Scientist: The target is the leucine-responsive regulatory protein from Rhodobacterales: MQPLDDRDRQILRLLQEDSRISNAELAERVGMSASALWRRVRALEETGVIERYGAVVNAPAMGLGFQAIVHVHLTRHDPEKLVEFIRAVEHSPLVQECYATTGQSDYHLRVLAPDLEAYNRFLEDFLFRLPAVASAQTNVVLRTIKRDRPVMP

The starting design is an 88-residue minibinder: GLSDEDKKKALKILKKFAEKYAKKEIYNALDVMGDALKAAKEARKYANVSLDVYFIKLEDGDPNVLKMIVKFKLDPEVIEVEVEVPLN

Predicted complex (target, then binder):
Amino acid sequence: MQPLDDRDRQILRLLQEDSRISNAELAERVGMSASALWRRVRALEETGVIERYGAVVNAPAMGLGFQAIVHVHLTRHDPEKLVEFIRAVEHSPLVQECYATTGQSDYHLRVLAPDLEAYNRFLEDFLFRLPAVASAQTNVVLRTIKRDRPVMP
Amino acid sequence: GLSDEDKKKALKILKKFAEKYAKKEIYNALDVMGDALKAAKEARKYANVSLDVYFIKLEDGDPNVLKMIVKFKLDPEVIEVEVEVPLN
Repeated sequence: MQPLDDRDRQILRLLQEDSRISNAELAERVGMSASALWRRVRALEETGVIERYGAVVNAPAMGLGFQAIVHVHLTRHDPEKLVEFIRAVEHSPLVQECYATTGQSDYHLRVLAPDLEAYNRFLEDFLFRLPAVASAQTNVVLRTIKRDRPVMP
Repeated sequence: GLSDEDKKKALKILKKFAEKYAKKEIYNALDVMGDALKAAKEARKYANVSLDVYFIKLEDGDPNVLKMIVKFKLDPEVIEVEVEVPLN
């Protein structure tokens, strides 16, 4: 696997800022030919340095105005219930992220819902129906200060 | 000073919430959570208030009831309410 050079890093920075930038414009800003740039970008994609392209959506504009950080504690001593918890969380459309963490909580979830009523239904109908779940702490996100910063090469 | 007066205003709001849920009853989770968020928002106009909400399965109680704990922190004061809410 070839190490990233300064031009690779500049390409990655610019693509993370606006991936709709044309190959011609990107090549000009990086200081290389369009054909050379195309090969560089293809190499970054093929080696997995660029994982995927996607749009970042404004969740409140989609009617998803309630966000919570949920710290989940699981019951002990039942690996089948743990597998069920993980599978359920993986398939829940309201769970945006889930991490197994060190600390007092077993799992850390970021949940995105239309409103408080929908979030309470998520707790009642989904989270607390899972046999592995013993307790959960809800921290409602009041304001997002900073989110998803580009990886700085 | 101004900080002390603002702190008193914030505590009054939080204590009013605690009084509403002081009785040993089963409450609606949406109502308790909504009131807690409203109280925190109003109190934050005057002081830095944190809010934690816990839901806990009762180990030897009714499996269709959760313990709900609402905890406000306004350093050094802590206002905490413990109620039961239905799981359905």

Where do they meet?

Colleague: The binder's first strand pairs with the target strand running from Ala134 to Val140. Its second helix and tail lie against a target helix bearing Leu116, Asn120, Leu123, Glu124 and Phe128. Every structure and binding effect here is a computed estimate, not a measurement. Mutations are always in the binder, and residues numbered above 88 are the target's.

Scientist: The start is our first reference. Take tryptophan in place of Tyr54, which rests on Gln137; glutamine in place of Lys57, which lies against Phe128 and hydrogen-bonds to the backbone of Leu130 and Val133; and threonine in place of the peripheral Asn88. How do they rate?

Colleague: Harmful, by prediction. Trp54 also reaches the target's His73, but Gln57 keeps only Ala134. Losing lysine's hold on the target loop may be the cost.

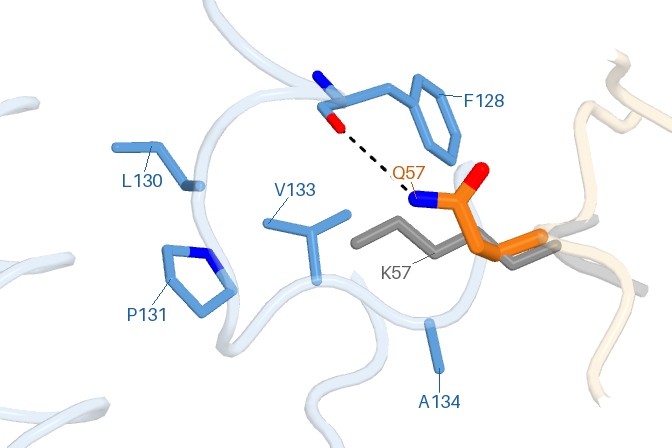
Glutamine in place of Lys57 near target Phe128, Leu130 and Val133, with the old side chain gray, the new orange and the target blue. Here and below, any dashes link polar atoms that lie close in one sampled model; the discussion ignores those that don't recur across predictions.

Scientist: Try proline in place of Leu30, which contacts Leu116, Glu117 and Asn120, and of Ile56, which contacts Ser135. Add glutamate in place of Leu51, grazing Asn139, and of Leu87, against Glu124, Phe128 and Arg129. The predicted consequence?

Colleague: Collapse. No reliable complex emerges. Proline lacks a backbone NH and could disrupt both helix and strand.

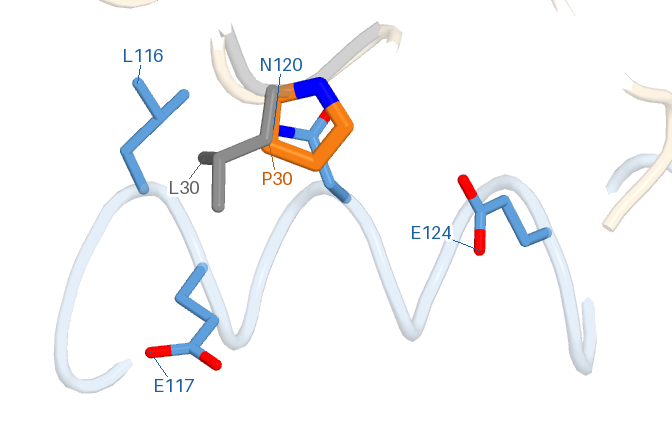
Proline in place of Leu30, overlaid on the reference pose near target Leu116, Glu117 and Asn120.

Scientist: Next, lysine in place of both Leu37, which covers Leu116 and Val140, and Tyr54, with aspartate in place of Asn64, which has no steady partner. Is predicted binding diminished?

Colleague: Yes, severely, and the placement is uncertain. A charge on the greasy Leu116 and Val140 patch is a plausible cause.

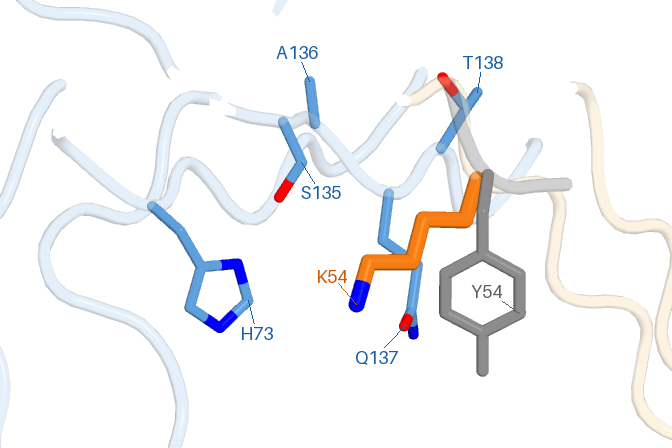
Lysine in place of Tyr54 near target Ser135 and Gln137.

Scientist: Take lysine in place of Tyr54 again, tyrosine in place of Phe55, which sits on Leu123 and Phe128, and lysine in place of Pro86, which brushes Glu124. Is predicted binding better, or not?

Colleague: Better, yes, so this becomes the reference. Lys54 and Tyr55 keep the old contacts, and Lys86 has no steady partner. In the tail, Leu87 gains Leu123 and a backbone hydrogen bond to Asn120, while Asn88 settles on Glu124. Removing proline may let the tail fit better, though no mutation is isolated.

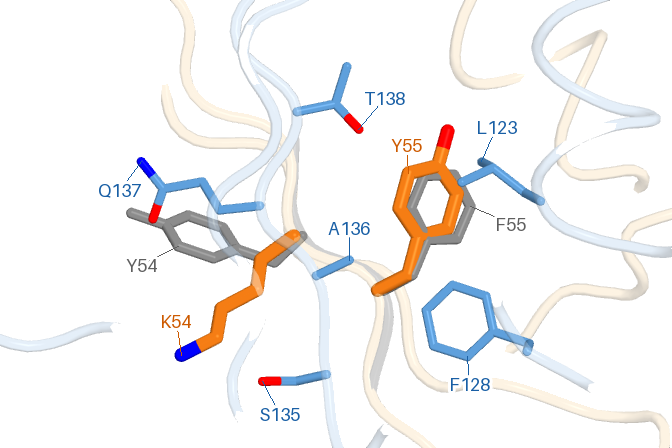
Tyrosine in place of Phe55 and lysine in place of Tyr54, near target Leu123, Phe128 and Gln137.

Scientist: Consider serine in place of Leu30, on Leu116; glycine in place of Met33, on Leu116 and Thr138; and glutamate in place of the noncontacting Asp75. Should they go into affinity maturation?

Colleague: No; they are predicted to undermine binding badly, leaving no trustworthy pose. The small side chains probably strip away Leu116's hydrophobic cover.

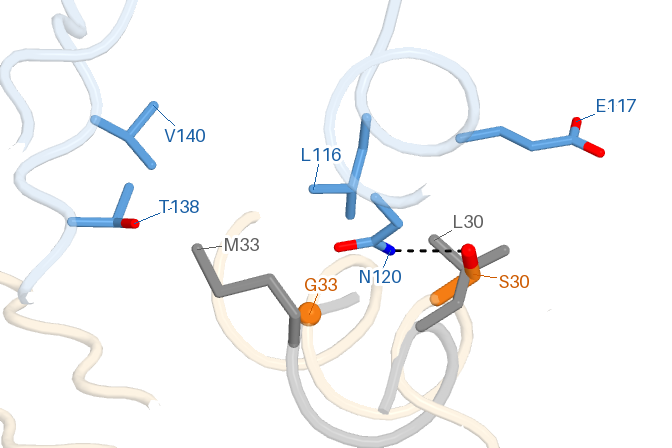
Serine in place of Leu30 and glycine in place of Met33, near target Leu116 and Thr138.

Scientist: Rate leucine in place of Val53, whose backbone pairs with Thr138; arginine in place of Lys54, on Gln137, and of Lys57, at the target loop; and lysine in place of Leu66, on Phe128.

Colleague: Very harmful, most likely. Arg54 adds a hydrogen bond to Ser135, Arg57 adds one to Phe128's backbone, and Leu53 stays paired. The contacts explain little, though Lys66 may pay for burying charge beside Phe128.

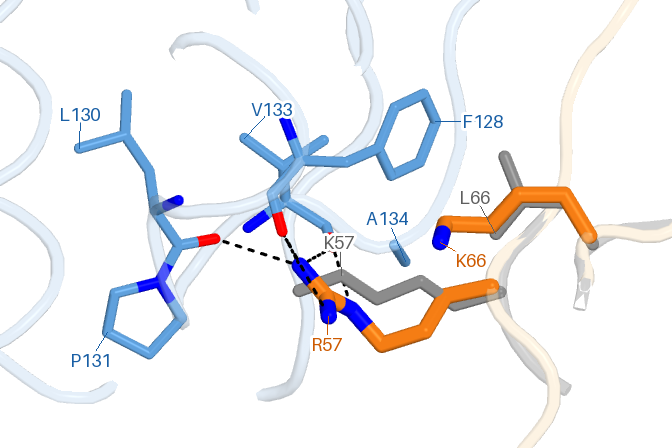
Arginine in place of Lys57 and lysine in place of Leu66, near target Phe128 and Val133.

Scientist: Now valine in place of Leu30 and tryptophan in place of Leu37, both Leu116 partners; valine in place of Arg44, grazing Leu142; and tyrosine in place of Asp52, hydrogen-bonded to Gln137 and Asn139. A brief forecast?

Colleague: Steep decline. Trp37 touches the target's Phe66 and Val140, but both it and Val30 leave Leu116. Val44 and Tyr52 contribute little contact. Shape seems to matter around Leu116, as well as hydrophobicity.

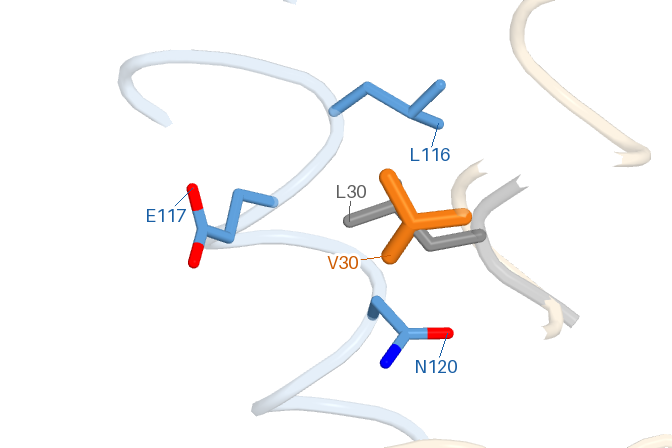
Valine in place of Leu30 near target Leu116, Glu117 and Asn120.

Scientist: Try glycine in place of Ala29, skimming Asn120, and tyrosine in place of both Ile56, on Ser135, and Leu87, on Leu123 and Glu124. Is modelled binding diminished?

Colleague: Yes, greatly. Gly29 and Tyr56 keep their neighbours, while Tyr87 retains only Glu124, which Asn88 loses. The ring may fit the tail's position poorly.

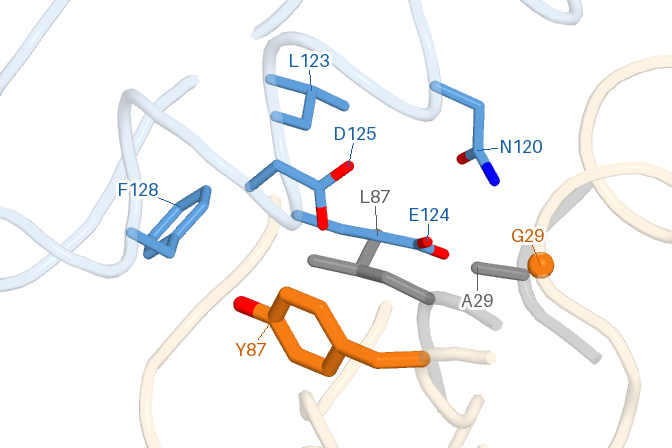
Tyrosine in place of Leu87 and glycine in place of Ala29, near target Asn120, Leu123 and Glu124.

Scientist: Take proline in place of Met33 and asparagine in place of Gly34, both near Leu116, with asparagine in place of Lys57 and tyrosine in place of Leu66, both on Phe128. Better, or not?

Colleague: Not. The prediction is far worse, with no dependable docking. Proline may break the helix, and asparagine is probably too short for lysine's role.

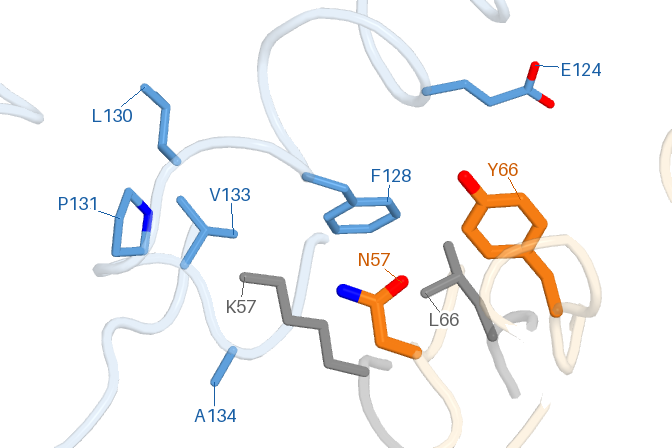
Asparagine in place of Lys57 and tyrosine in place of Leu66, near target Phe128 and Val133.

Scientist: What about leucine in place of Gly34, near Leu116; histidine in place of Val53, paired with Thr138; isoleucine in place of the loop-binding Lys57; and arginine in place of Leu87, on Leu123? Worth advancing?

Colleague: No; predicted binding falls sharply, and the pose is unresolved. Isoleucine's side chain cannot hydrogen-bond to the loop, and the other mutations may crowd the interface.

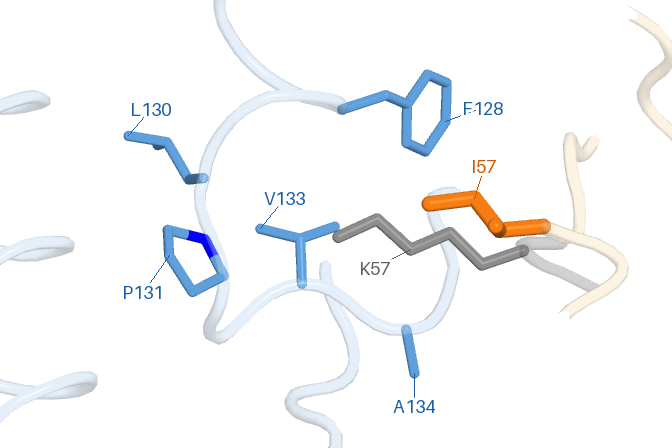
Isoleucine in place of Lys57 near target Phe128, Leu130 and Val133.

Scientist: Rate serine in place of Asp52 and arginine in place of Lys54, both Gln137 partners, with phenylalanine in place of Tyr55, on Leu123 and Phe128.

Colleague: Harmful, most likely. Ser52 loses aspartate's hydrogen bonds, Arg54 makes new ones to Ser135 and Gln137, and Phe55 packs as before. The contacts offer no clear cause.

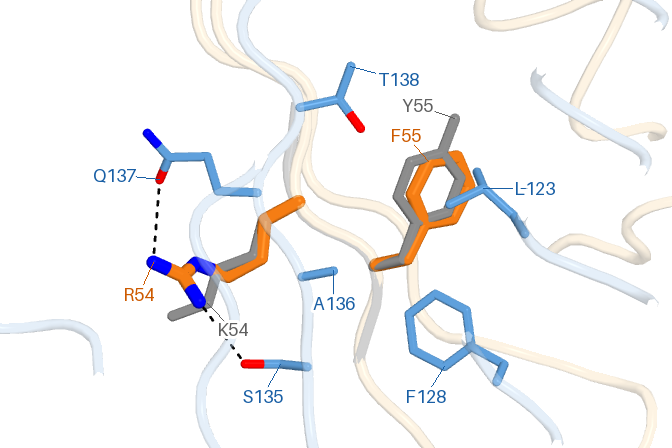
Phenylalanine in place of Tyr55 and arginine in place of Lys54, near target Phe128, Ser135 and Gln137.

Scientist: Next are methionine in place of Ala29, lysine in place of Arg44 and phenylalanine in place of Leu51, which graze Asn120, Leu142 and Asn139 respectively. Add arginine in place of Asp52, bonded to Gln137 and Asn139. The predicted effect?

Colleague: Negligible, so the reference stays. Met29 reaches Leu123 and Glu124, Lys44 meets Leu142, and Arg52 bonds to Gln137. Phe51 has no steady contact, and Lys54 leaves Gln137. Gains and losses may cancel.

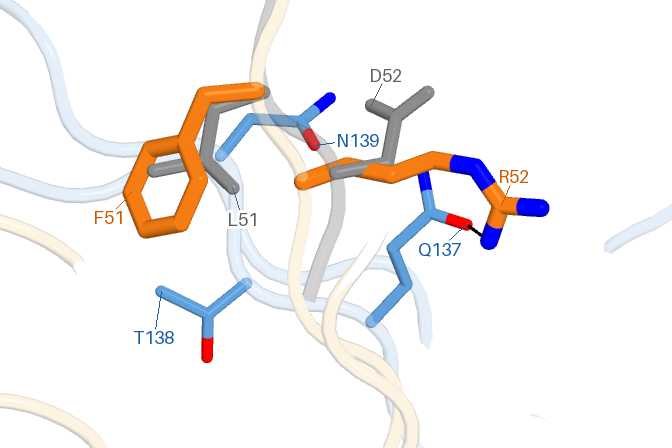
Arginine in place of Asp52 and phenylalanine in place of Leu51, near target Gln137 and Asn139.

Scientist: Try lysine in place of both Arg44, near Leu142, and Leu87, on Leu123 and Glu124, with alanine in place of Val53, opposite Thr138. Is predicted binding diminished?

Colleague: Yes, heavily, although Lys87 forms a salt bridge with Asp125 and Ala53 stays paired. Lys44 was tolerated in the previous variant, so suspicion falls on reduced bulk at 53 or charge at 87.

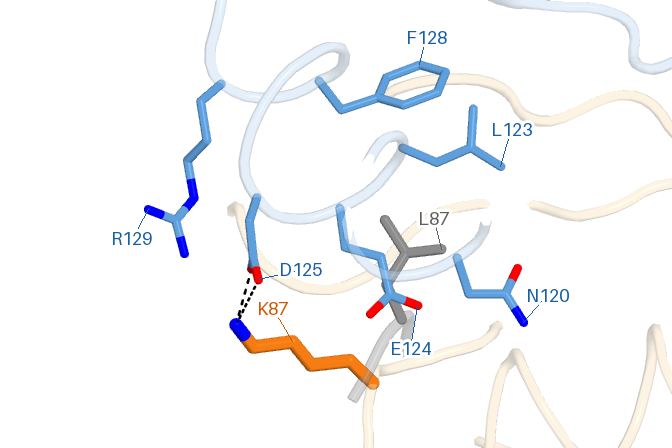
Lysine in place of Leu87 near target Leu123, Glu124 and Asp125.

Scientist: Take valine in place of Ala29, by Asn120, with phenylalanine in place of Tyr55 and methionine in place of Leu87, both on Leu123. Is modelled binding better?

Colleague: No, much worse. Phe55 keeps its contacts, Met87 holds only Glu124, and Leu30 loses Asn120. Branched Val29 might disturb the helix, but that is tentative.

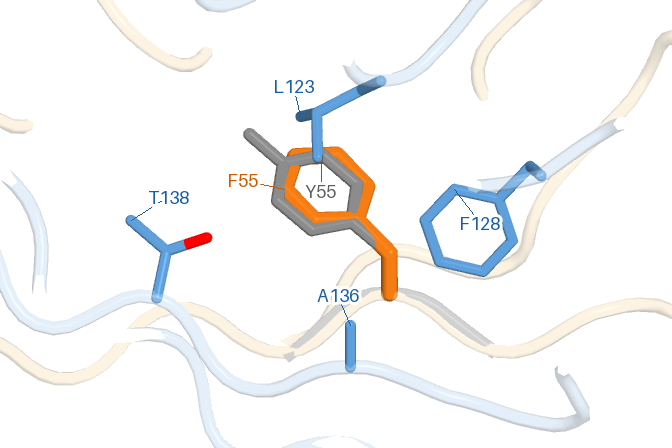
Phenylalanine in place of Tyr55 near target Leu123 and Phe128.

Scientist: Should we advance glycine in place of Ala29, by Asn120; valine in place of Asp52, bonded to Gln137 and Asn139; and methionine in place of Tyr55, on Leu123 and Phe128?

Colleague: Optional; predicted binding is about level, and the reference stands. Val52 leans on Gln137, Met55 preserves tyrosine's contacts, and Met33 shifts from Thr138 to Tyr119. Neither the aspartate nor the ring seems essential.

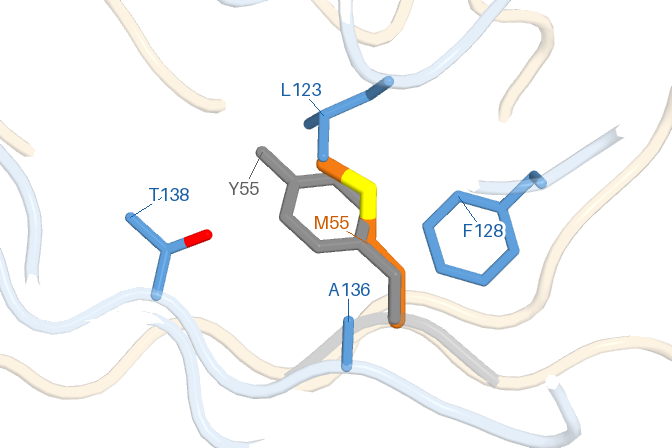
Methionine in place of Tyr55 near target Leu123 and Phe128.

Scientist: Rate threonine in place of Leu30, on Leu116, Glu117 and Asn120; leucine in place of Asp52, at Gln137; and histidine in place of Tyr55 and phenylalanine in place of Leu66, both on Phe128.

Colleague: Harmful, by prediction. Thr30 bonds to Asn120 but loses Glu117, while Leu52, His55 and Phe66 of the binder still touch the old partners named. Greater polarity at 30 and 55 may suit this hydrophobic surface poorly.

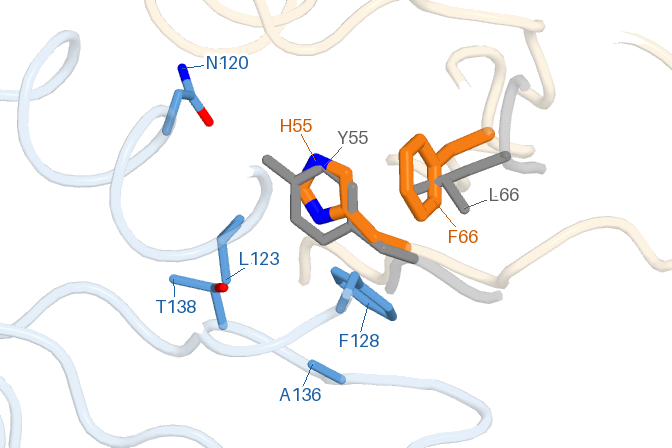
Histidine in place of Tyr55 and phenylalanine in place of Leu66, near target Leu123 and Phe128.

Scientist: Consider serine in place of Leu30 and lysine in place of Leu37, both on Leu116; lysine in place of Ile56, on Ser135; and glutamate in place of Leu66, on Phe128. A verdict on the prediction?

Colleague: Collapse. No credible arrangement appears, probably because both hydrophobic patches now face polar or charged groups.

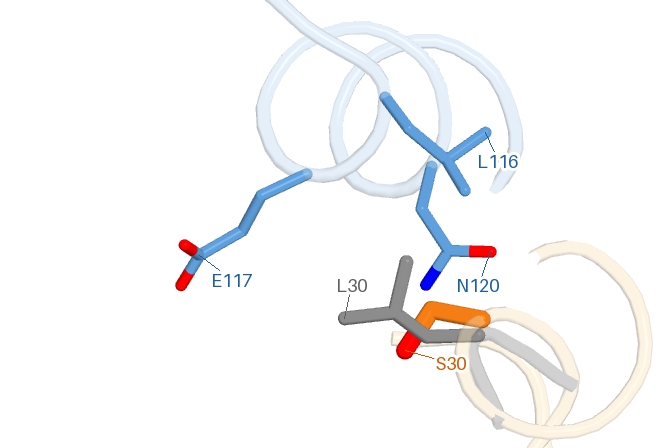
Serine in place of Leu30, overlaid on the reference pose near target Leu116, Glu117 and Asn120.

Scientist: Try proline in place of Lys24, a loop residue without steady contact; alanine in place of Asp52, bonded to Gln137 and Asn139; and methionine in place of Tyr55 and isoleucine in place of Leu87, both on Leu123. Is predicted binding diminished?

Colleague: No; it is enhanced, giving a new reference. Ala52 touches Gln137, Met55 touches Phe128 and Ile87 touches Glu124, though neither of the last two keeps Leu123. Met33 moves to Tyr119, Arg44 meets Leu142, and Asn64 bonds to Arg129. Pro24 may stiffen its loop, but the credit cannot be divided.

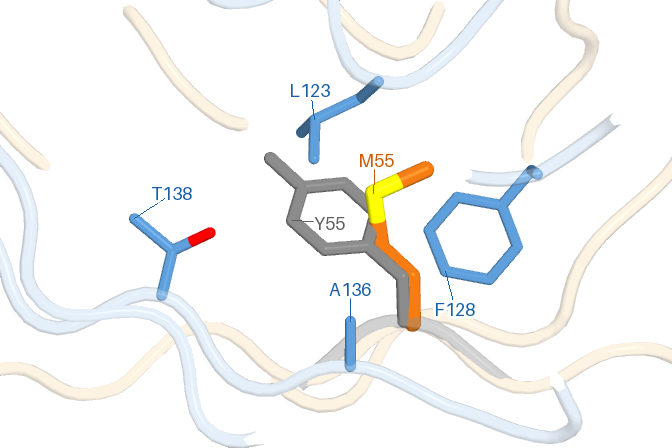
Methionine in place of Tyr55 near target Leu123 and Phe128.

Scientist: Which design is best overall?

Colleague: That one, with a confidently modelled interface and far better predicted binding than the start. It carries Pro24, Ala52, Lys54, Met55, Lys86 and Ile87: GLSDEDKKKALKILKKFAEKYAKPEIYNALDVMGDALKAAKEARKYANVSLAVKMIKLEDGDPNVLKMIVKFKLDPEVIEVEVEVKIN

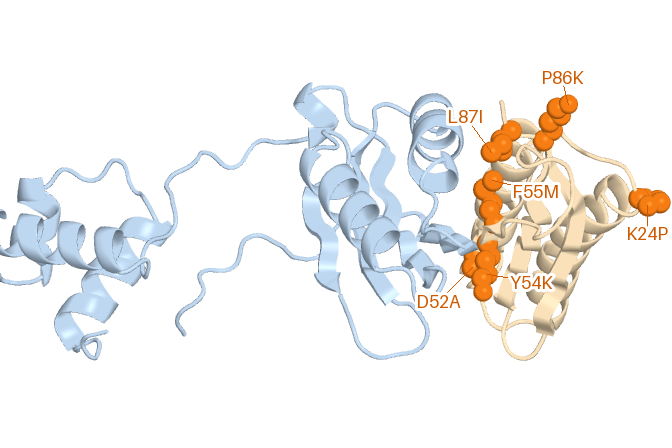
The final complex, with the target pale blue, the binder pale orange and side chains that differ from the start as orange spheres.

Scientist: So what does this target want?

Colleague: The predictions favor a paired strand flanked by fitted hydrophobic side chains, although the mutations always come in groups. Binder residues 53, 55 and 57 pair with the backbone of Thr138, Ala136 and Ala134. Leu30, Met33 and Leu37 cover Leu116, while Leu66 and methionine or tyrosine at 55 meet Phe128. Keep Lys57 for the loop backbone, valine at 53, isoleucine at 56, and leucine or isoleucine at 87. Position 52 is more forgiving. Avoid proline in the contacting helix or strand, shrinking Leu116's cover, and charge on the hydrophobic patches. An added hydrogen bond or salt bridge is no guarantee of better predicted binding.